# Editing a minibinder against a Pedobacter DUF2442 domain-containing protein

Target sequence: MGKIEEPWEPFDIQVLIEGKWERLLVIPDREEPKYELFDQQTSVGLVWPEKTAQGKVWCAEGLIAKALVDQAGEQIDQYYLNKPE

Starting binder, 93 residues: SAIRDVLRRISRAFRRAVSRRRSYEDVSEETIEELVEEMAEIIRTAAAANGEDADDIFGPVARFFLAIQRRLRVSRESLERLLDRLRERLRAA

The predicted pose of the binder on its target:
């Protein structure tokens, strides 16, 4: 989790779906570290990180494909790592 | 796409307008008016750039905002009031 100062600012991520790069809009939850993914105005799913004995994993609500969840999680982590202070 | 940019920008406008408020706190009439002005300008600009009617962009915007209501942690009543005023503002000549 990044710093608190802009925890729910919307941003874009890129994911590879069926051999094509697609841009998704990420809408962070206002209070929890959960991120809803949108293809234009349509929700694709909700993802969030959890700690396990083996480290951090990304979880999803519903039957979203694991490969998409993993990609989205990596891109969300990269977004926060690349933010200027 | 133009609609994605609109959705990102209006979401950021909402975030800024309510950033100092608690979740589900009623959104004041002043805040609603300021939001409506900013959101209407974003929509009109996108409509003009794409040769579209602003009212045609409003539908997708309204559906999106209702879909993200839980992320924004805003009451349904406040959100619907905001969207009603936005529609009125876009239709005013």
């Amino acid at each position: 989790m990044g710093k608190i100062e802009e925890p729910w600012e919307p941003f874009d991520i890129q994911v590879l779906i069926e051999g094509k790069w697609e841009r998704l809009l990420v809408i962070p939850d206002r209070e929890e570290p959960k991120y809803e993914l949108f293809d234009q105005q349509t929700s694709v799913g909700l993802v969030w990180p959890e700690k396990t004995a083996q480290g951090k994993v990304w979880c999803a609500e519903g039957l979203i494909a694991k490969a998409l969840v993993d990609q989205a999680g990596e891109q969300i982590d990269q977004y926060y790592l690349n933010k200027p202070e | 796409s133009a609609i994605r940019d609109v959705l990102r920008r209006i979401s950021r406008a909402f975030r800024r307008a309510v950033s100092r408020r608690r979740s589900y706190e009623d959104v004041s009439e002043e805040t609603i008016e300021e939001l409506v002005e900013e959101m209407a300008e974003i929509i009109r600009t996108a409509a003009a750039a794409n040769g579209e009617d602003a009212d045609d962009i409003f539908g997708p915007v309204a559906r999106f905002f209702l879909a993200i209501q839980r992320r924004l942690r805003v009451s349904r009543e406040s959100l619907e009031r905001l969207l009603d005023r936005l529609r009125e503002r876009l239709r005013a000549a």

The site spans target strand residues, including L25, I27, E36 and F38, and loops carrying W8 to P10, D29 to E32, Q40 and Q41. The binder meets it mainly through helices 1 and 3. All structures and outcomes here are computed, not measured in an assay. Each design is compared with the baseline, the best design so far, and all edits are to the binder.

## 1. R22E and F64L

With R22E and F64L, the complex is predicted to be less stable. In helix 3, F64 covers target L25, I27, F38 and Q41; leucine keeps only Q41, and the pose shifts. Loop position 22 loses its faint touch on target R30. Either edit could be responsible.

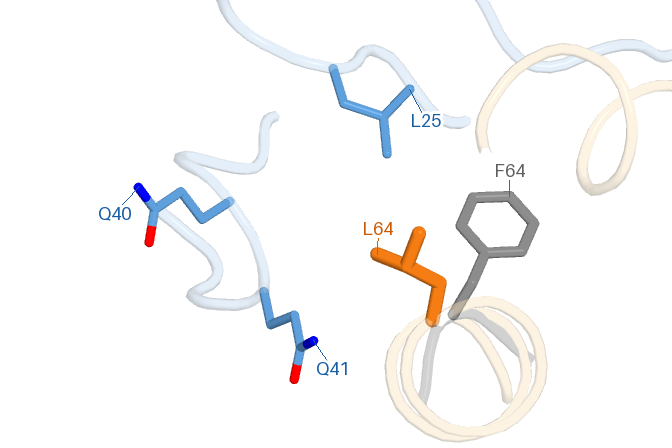
F64L near target L25, Q40 and Q41, with the old binder laid onto the new pose (old side chain gray, new orange, target residues blue). The close-ups each come from a single predicted structure, whose polar contacts are dashed; the description keeps to bonds found in a majority of the models.

## 2. R22Q and R70H

Edited by R22Q and R70H, the binder is expected to bind less strongly. Both positions only graze the target, at R30 and D29, before and after. Binder V18 and S23 lose hydrogen bonds to that acid-rich loop, which may prefer the positive charges removed.

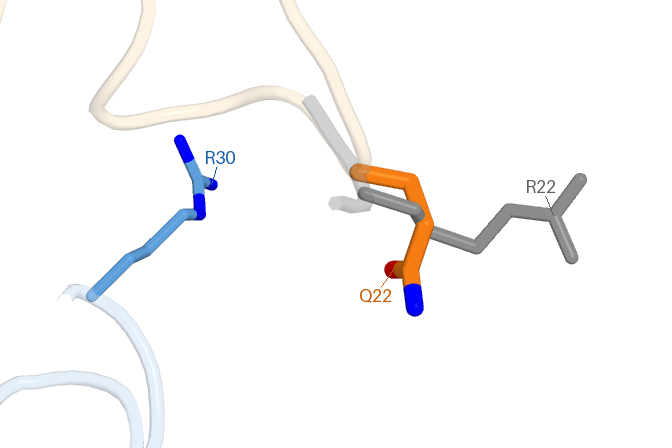
R22Q beside target R30.

## 3. F64Y and A67S

Under F64Y and A67S, the modelled interaction is strongly disfavoured, with no reliable pose. Both original residues rest on target F38, so added hydroxyls may suit this nonpolar patch poorly.

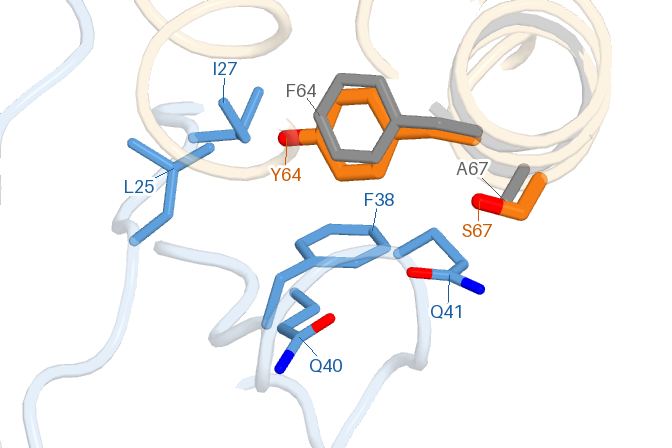
F64Y and A67S laid onto the baseline pose, near target L25, I27 and F38.

## 4. R4K and R71L

When R4K and R71L are introduced, the predicted complex is far weaker and its geometry uncertain. Lysine retains the charge near target R23. Leucine cannot reproduce R71's salt bridges to target D29 and E36, making it the likelier cause.

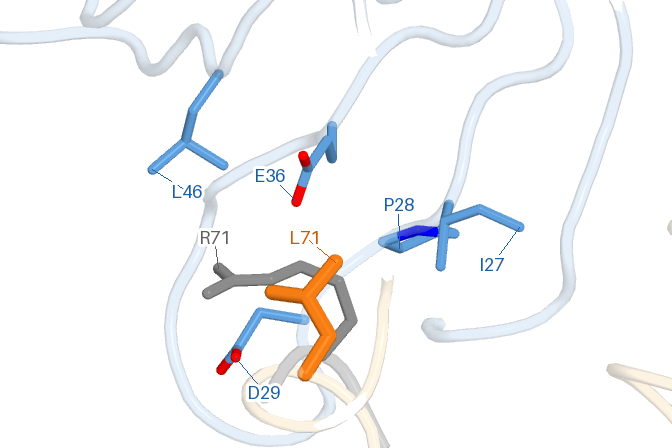
R71L among target I27, D29, E36 and L46.

## 5. R15M and F64L

Assuming the binder acquires R15M and F64L, the computed complex is more stable. In helix 1, R15 lies against target W8 and E9; methionine lies against W8 and R30. L64 again keeps only target Q41, while binder S11 and L72 gain W8. Since F64L also appears in design 1, its partner edit seems decisive, perhaps because flexible, nonpolar methionine suits tryptophan. This becomes the baseline.

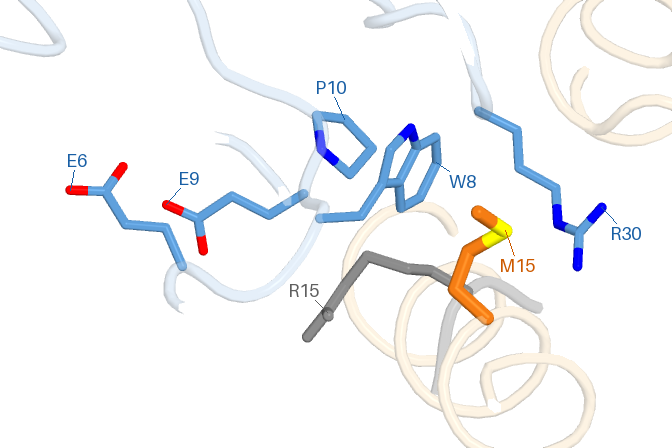
R15M near target W8, E9 and R30.

## 6. R4L and L7N

With R4L and L7N in helix 1, the binder is predicted to bind more strongly. R4 gives up a salt bridge to target D12 and contact with L25; leucine instead rests against target R23, plausibly helped by having no charge to repel it. Position 7 remains marginal, while binder S11 and R12 gain target P10. Both edits carry forward.

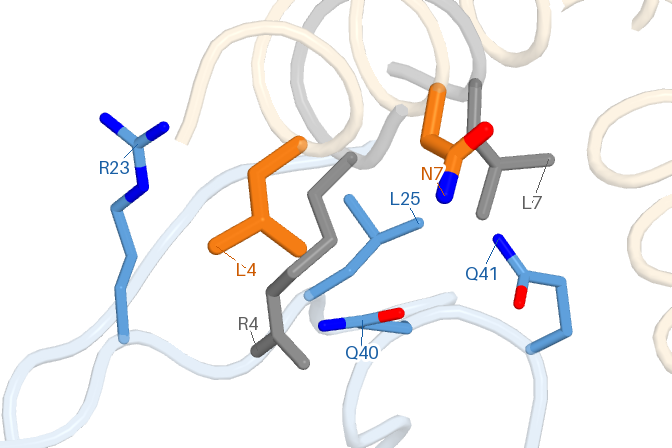
R4L and L7N near target R23, L25, Q40 and Q41, with the old binder laid onto the new pose.

## 7. N7D and S11K

Under N7D and S11K, interaction is predicted to be heavily disfavoured, and no dependable pose emerges. Small S11 sits against target P10, where lysine may not fit. Aspartate also brings charge near target L25.

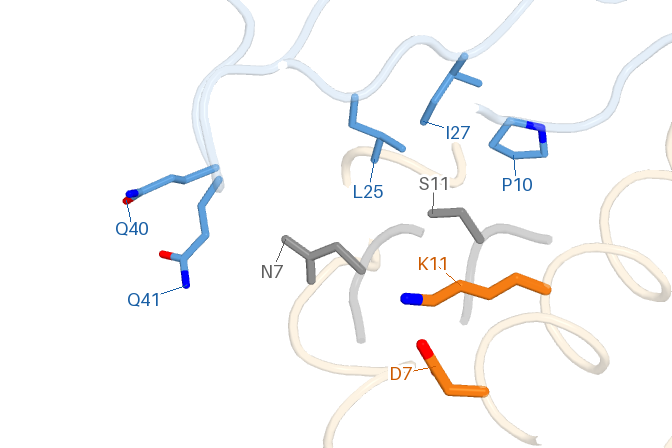
N7D and S11K near target P10, L25 and Q40.

## 8. P60T and L64M

When P60T and L64M are introduced, the modelled complex is about as tight as before. Threonine turns a glancing contact with target Q41 into a hydrogen bond, and position 64 trades target L25 for F38. Losses elsewhere, at target W8 and E31, may offset this. The baseline stays.

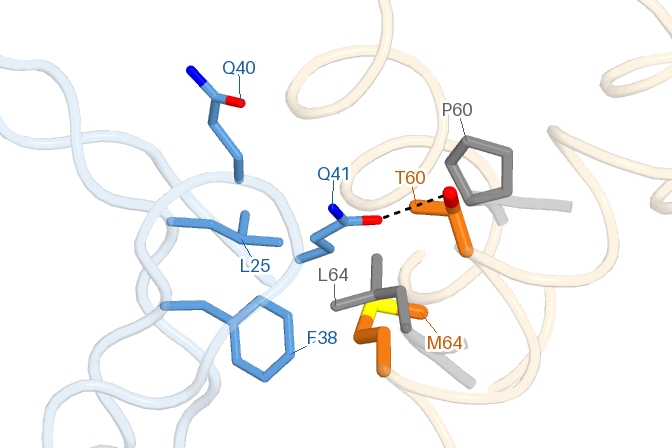
P60T and L64M near target L25, F38 and Q41.

## 9. M15R and A67G

Given M15R and A67G, the complex is expected to be much less stable, with no trustworthy pose. Baseline M15 spans target W8, E9, P10 and I27, a largely nonpolar surface that arginine may suit less. Glycine removes the methyl facing target F38 and could loosen helix 3.

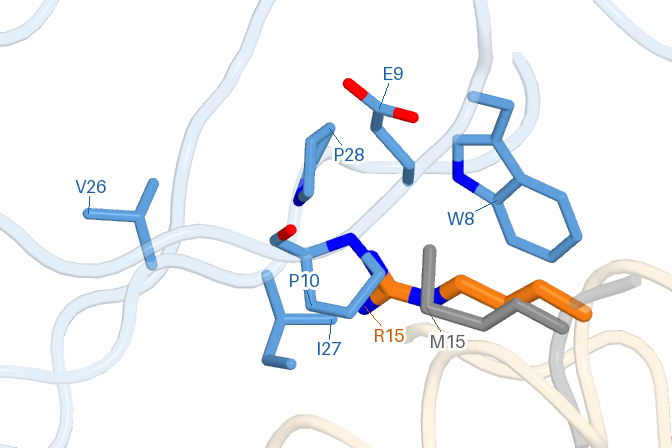
M15R laid onto the baseline pose, near target W8, P10 and I27.

## 10. A67R and R71K

Edited by A67R and R71K, the binder has lower predicted affinity. R67 keeps target F38 and adds a salt bridge to E36. K71 also pairs with E36 but loses target I27, D29, L46 and the backbone hydrogen bond to R30. Charge alone apparently cannot replace arginine's reach and broad tip.

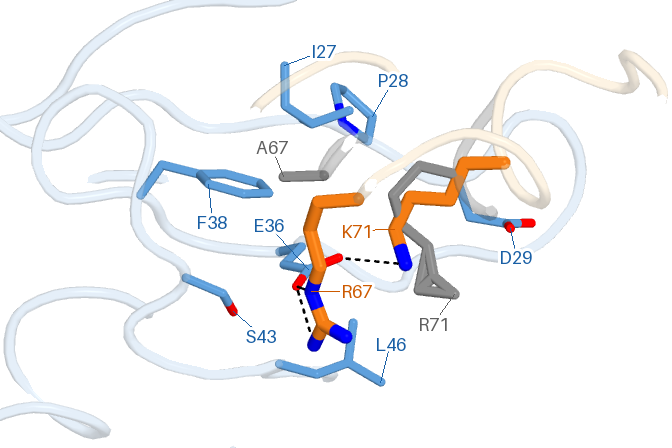
A67R and R71K near target D29, E36 and F38.

## 11. L4V and L72V

Under L4V and L72V, the computed interaction is sharply disfavoured and the pose unresolved. The leucines contact target R23 and W8, respectively. Valine is shorter and less comfortable in helices, so either reach or helix stability could suffer.

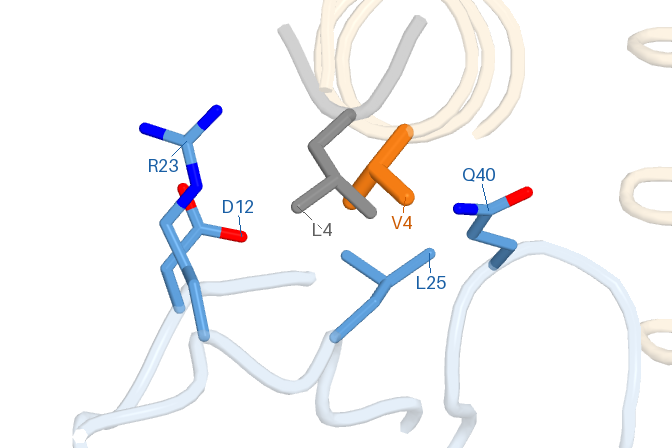
L4V laid onto the baseline pose, near target R23 and L25.

## 12. R12K and V18F

When R12K and V18F are introduced, the predicted complex is much weaker. Position 12 leaves target P10 for a salt bridge with E9. F18 keeps the backbone bond to target R30 but loses W8. Binder M15 also loses target E9, P10 and I27, suggesting that disturbed packing outweighs the ion pair.

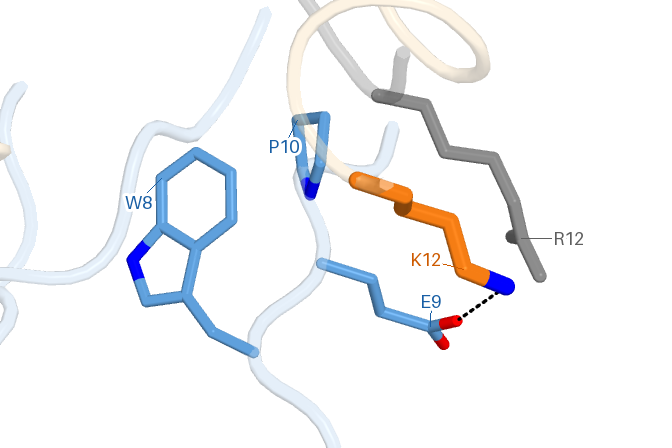
R12K beside target W8, E9 and P10.

## 13. L64I and L72Q

Assuming L64I and L72Q, the modelled complex is far less stable. Position 64 moves from target L25 to I27 and F38. Position 72 abandons target W8 and hydrogen-bonds to R30, while binder V18 also loses W8. Uncovering that tryptophan is a plausible cost.

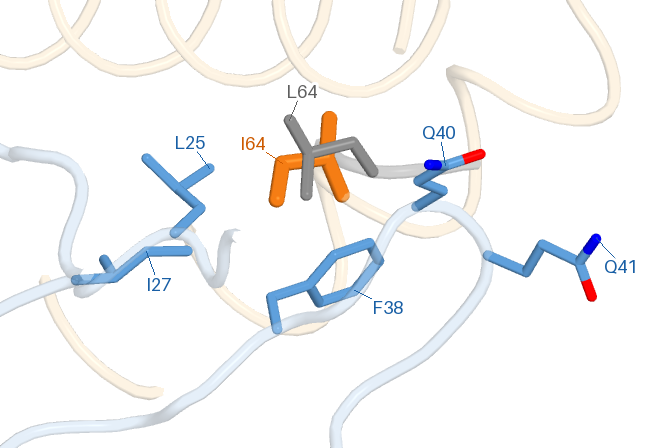
L64I near target L25, I27 and F38.

## 14. P60S and E88R

With P60S and E88R, the binder is expected to bind more strongly. Where proline only brushes target Q41, serine forms a backbone hydrogen bond with it. Position 88, in helix 4, makes no lasting contact either way, though its charge reversal could favour this acidic target from a distance. Their contributions cannot be separated, and both enter the baseline.

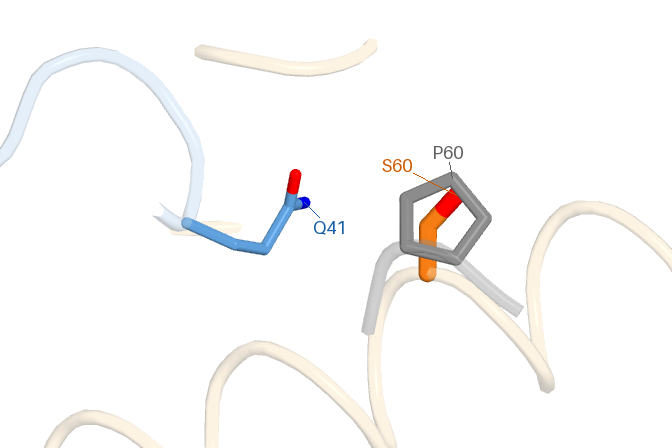
P60S beside target Q41.

## 15. D5E and M15I

Under D5E and M15I, the predicted interaction is disfavoured. In helix 1, position 5 loses its salt bridge to target R23 but stays near the like-charged target D12. Isoleucine keeps target W8 and P10 and loses E9 and I27, probably lacking methionine's reach.

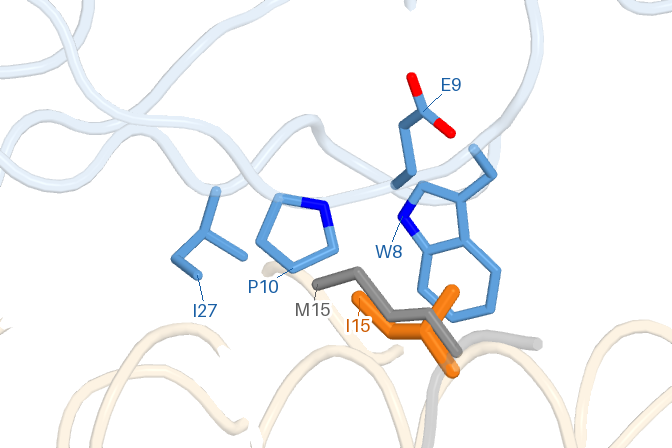
M15I near target W8, E9, P10 and I27.

## 16. S11M and R63H

When S11M and R63H are introduced, the computed complex is far weaker. M11 adds target I27 to its P10 contact, and position 63 in helix 3 stays against target Q41. Binder S60 exchanges its backbone bond to Q41 for another hydrogen bond. These contacts do not explain so large a drop.

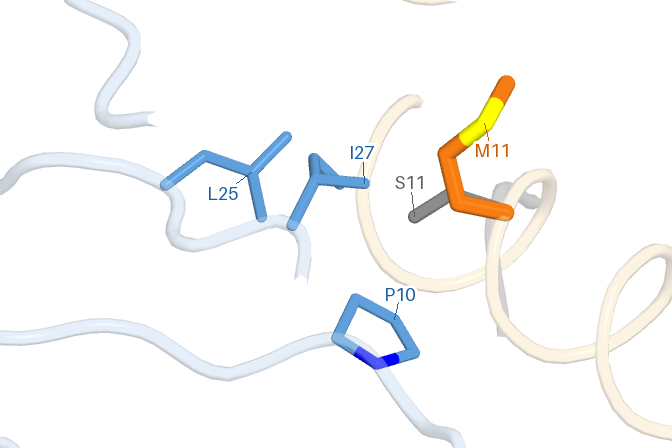
S11M near target P10, L25 and I27.

## 17. V18A and S19H

With V18A and S19H, predicted stability is essentially unchanged. A18 keeps the backbone bond to target R30 but loses W8, which histidine now contacts where serine hardly reached. One neighbour may compensate for the other. The baseline stays.

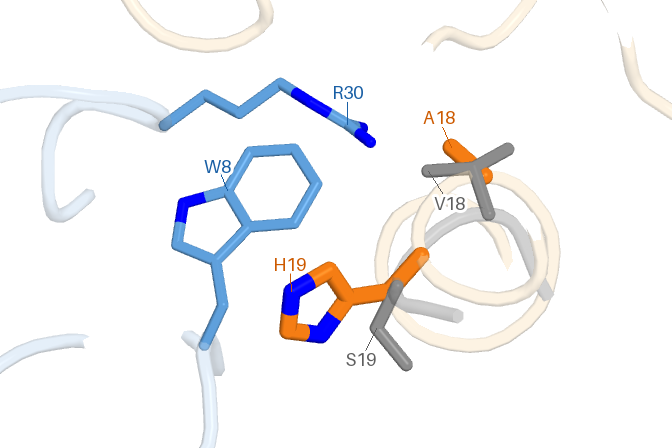
V18A and S19H near target W8 and R30.

## 18. R12D and L72K

Edited by R12D and L72K, the binder is predicted to bind far less strongly, with no credible pose. Aspartate replaces target E9's salt-bridge partner with a like charge, and lysine puts charge where leucine meets target W8. Either could be costly.

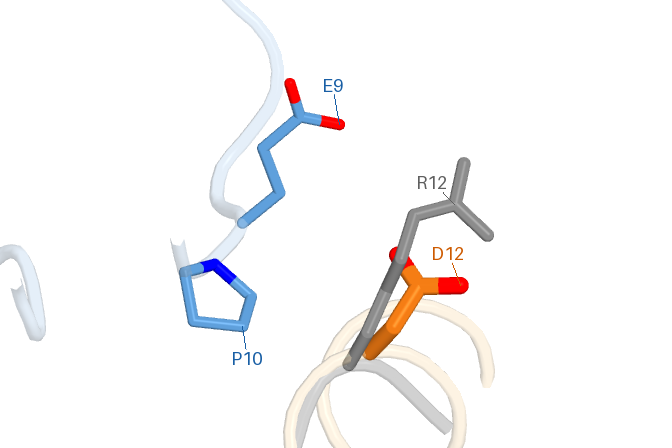
R12D laid onto the baseline pose, near target E9 and P10.

## The resulting design

Design 14 is the overall best, carrying R4L, L7N, R15M, P60S, F64L and E88R. Its modelled interface is confident, and its predicted binding is far better than the starting binder's.

Final sequence: SAILDVNRRISRAFMRAVSRRRSYEDVSEETIEELVEEMAEIIRTAAAANGEDADDIFGSVARLFLAIQRRLRVSRESLERLLDRLRRRLRAA

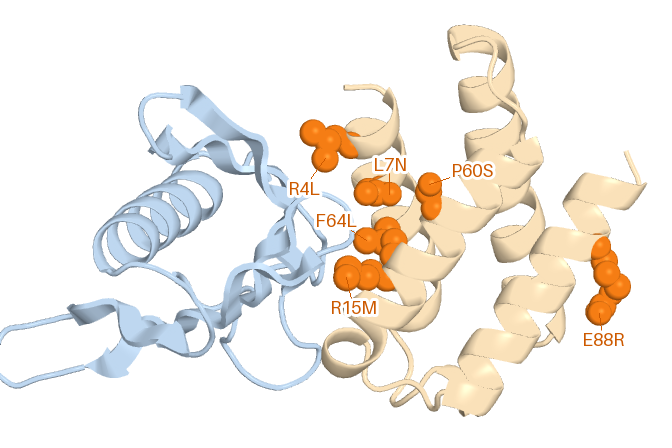
The whole final complex, with the target pale blue, the binder pale orange and changed side chains as orange spheres.

## What this target wants

Because edits come in pairs, preferences at single positions are inferences. The predictions favour nonpolar cover for the target's W8, P10, I27 and F38, supplied by binder M15, V18, I68 and L72, with small residues at 11 and 67. They also favour leucine at 4 against target R23, and serine at 60 beside target Q41.

Arginines suit the acidic surroundings. Binder R71 bridges target D29 and E36, R73 pairs with D29 and E31, R8 with D12, and R12 with E9. Binder D5 complements target R23.

The predictions argue against replacing R71 or R12, even with lysine, against bulk at 11, and against shorter or polar residues at 72. An extra salt bridge or hydrogen bond does not appear to repay the loss of established packing.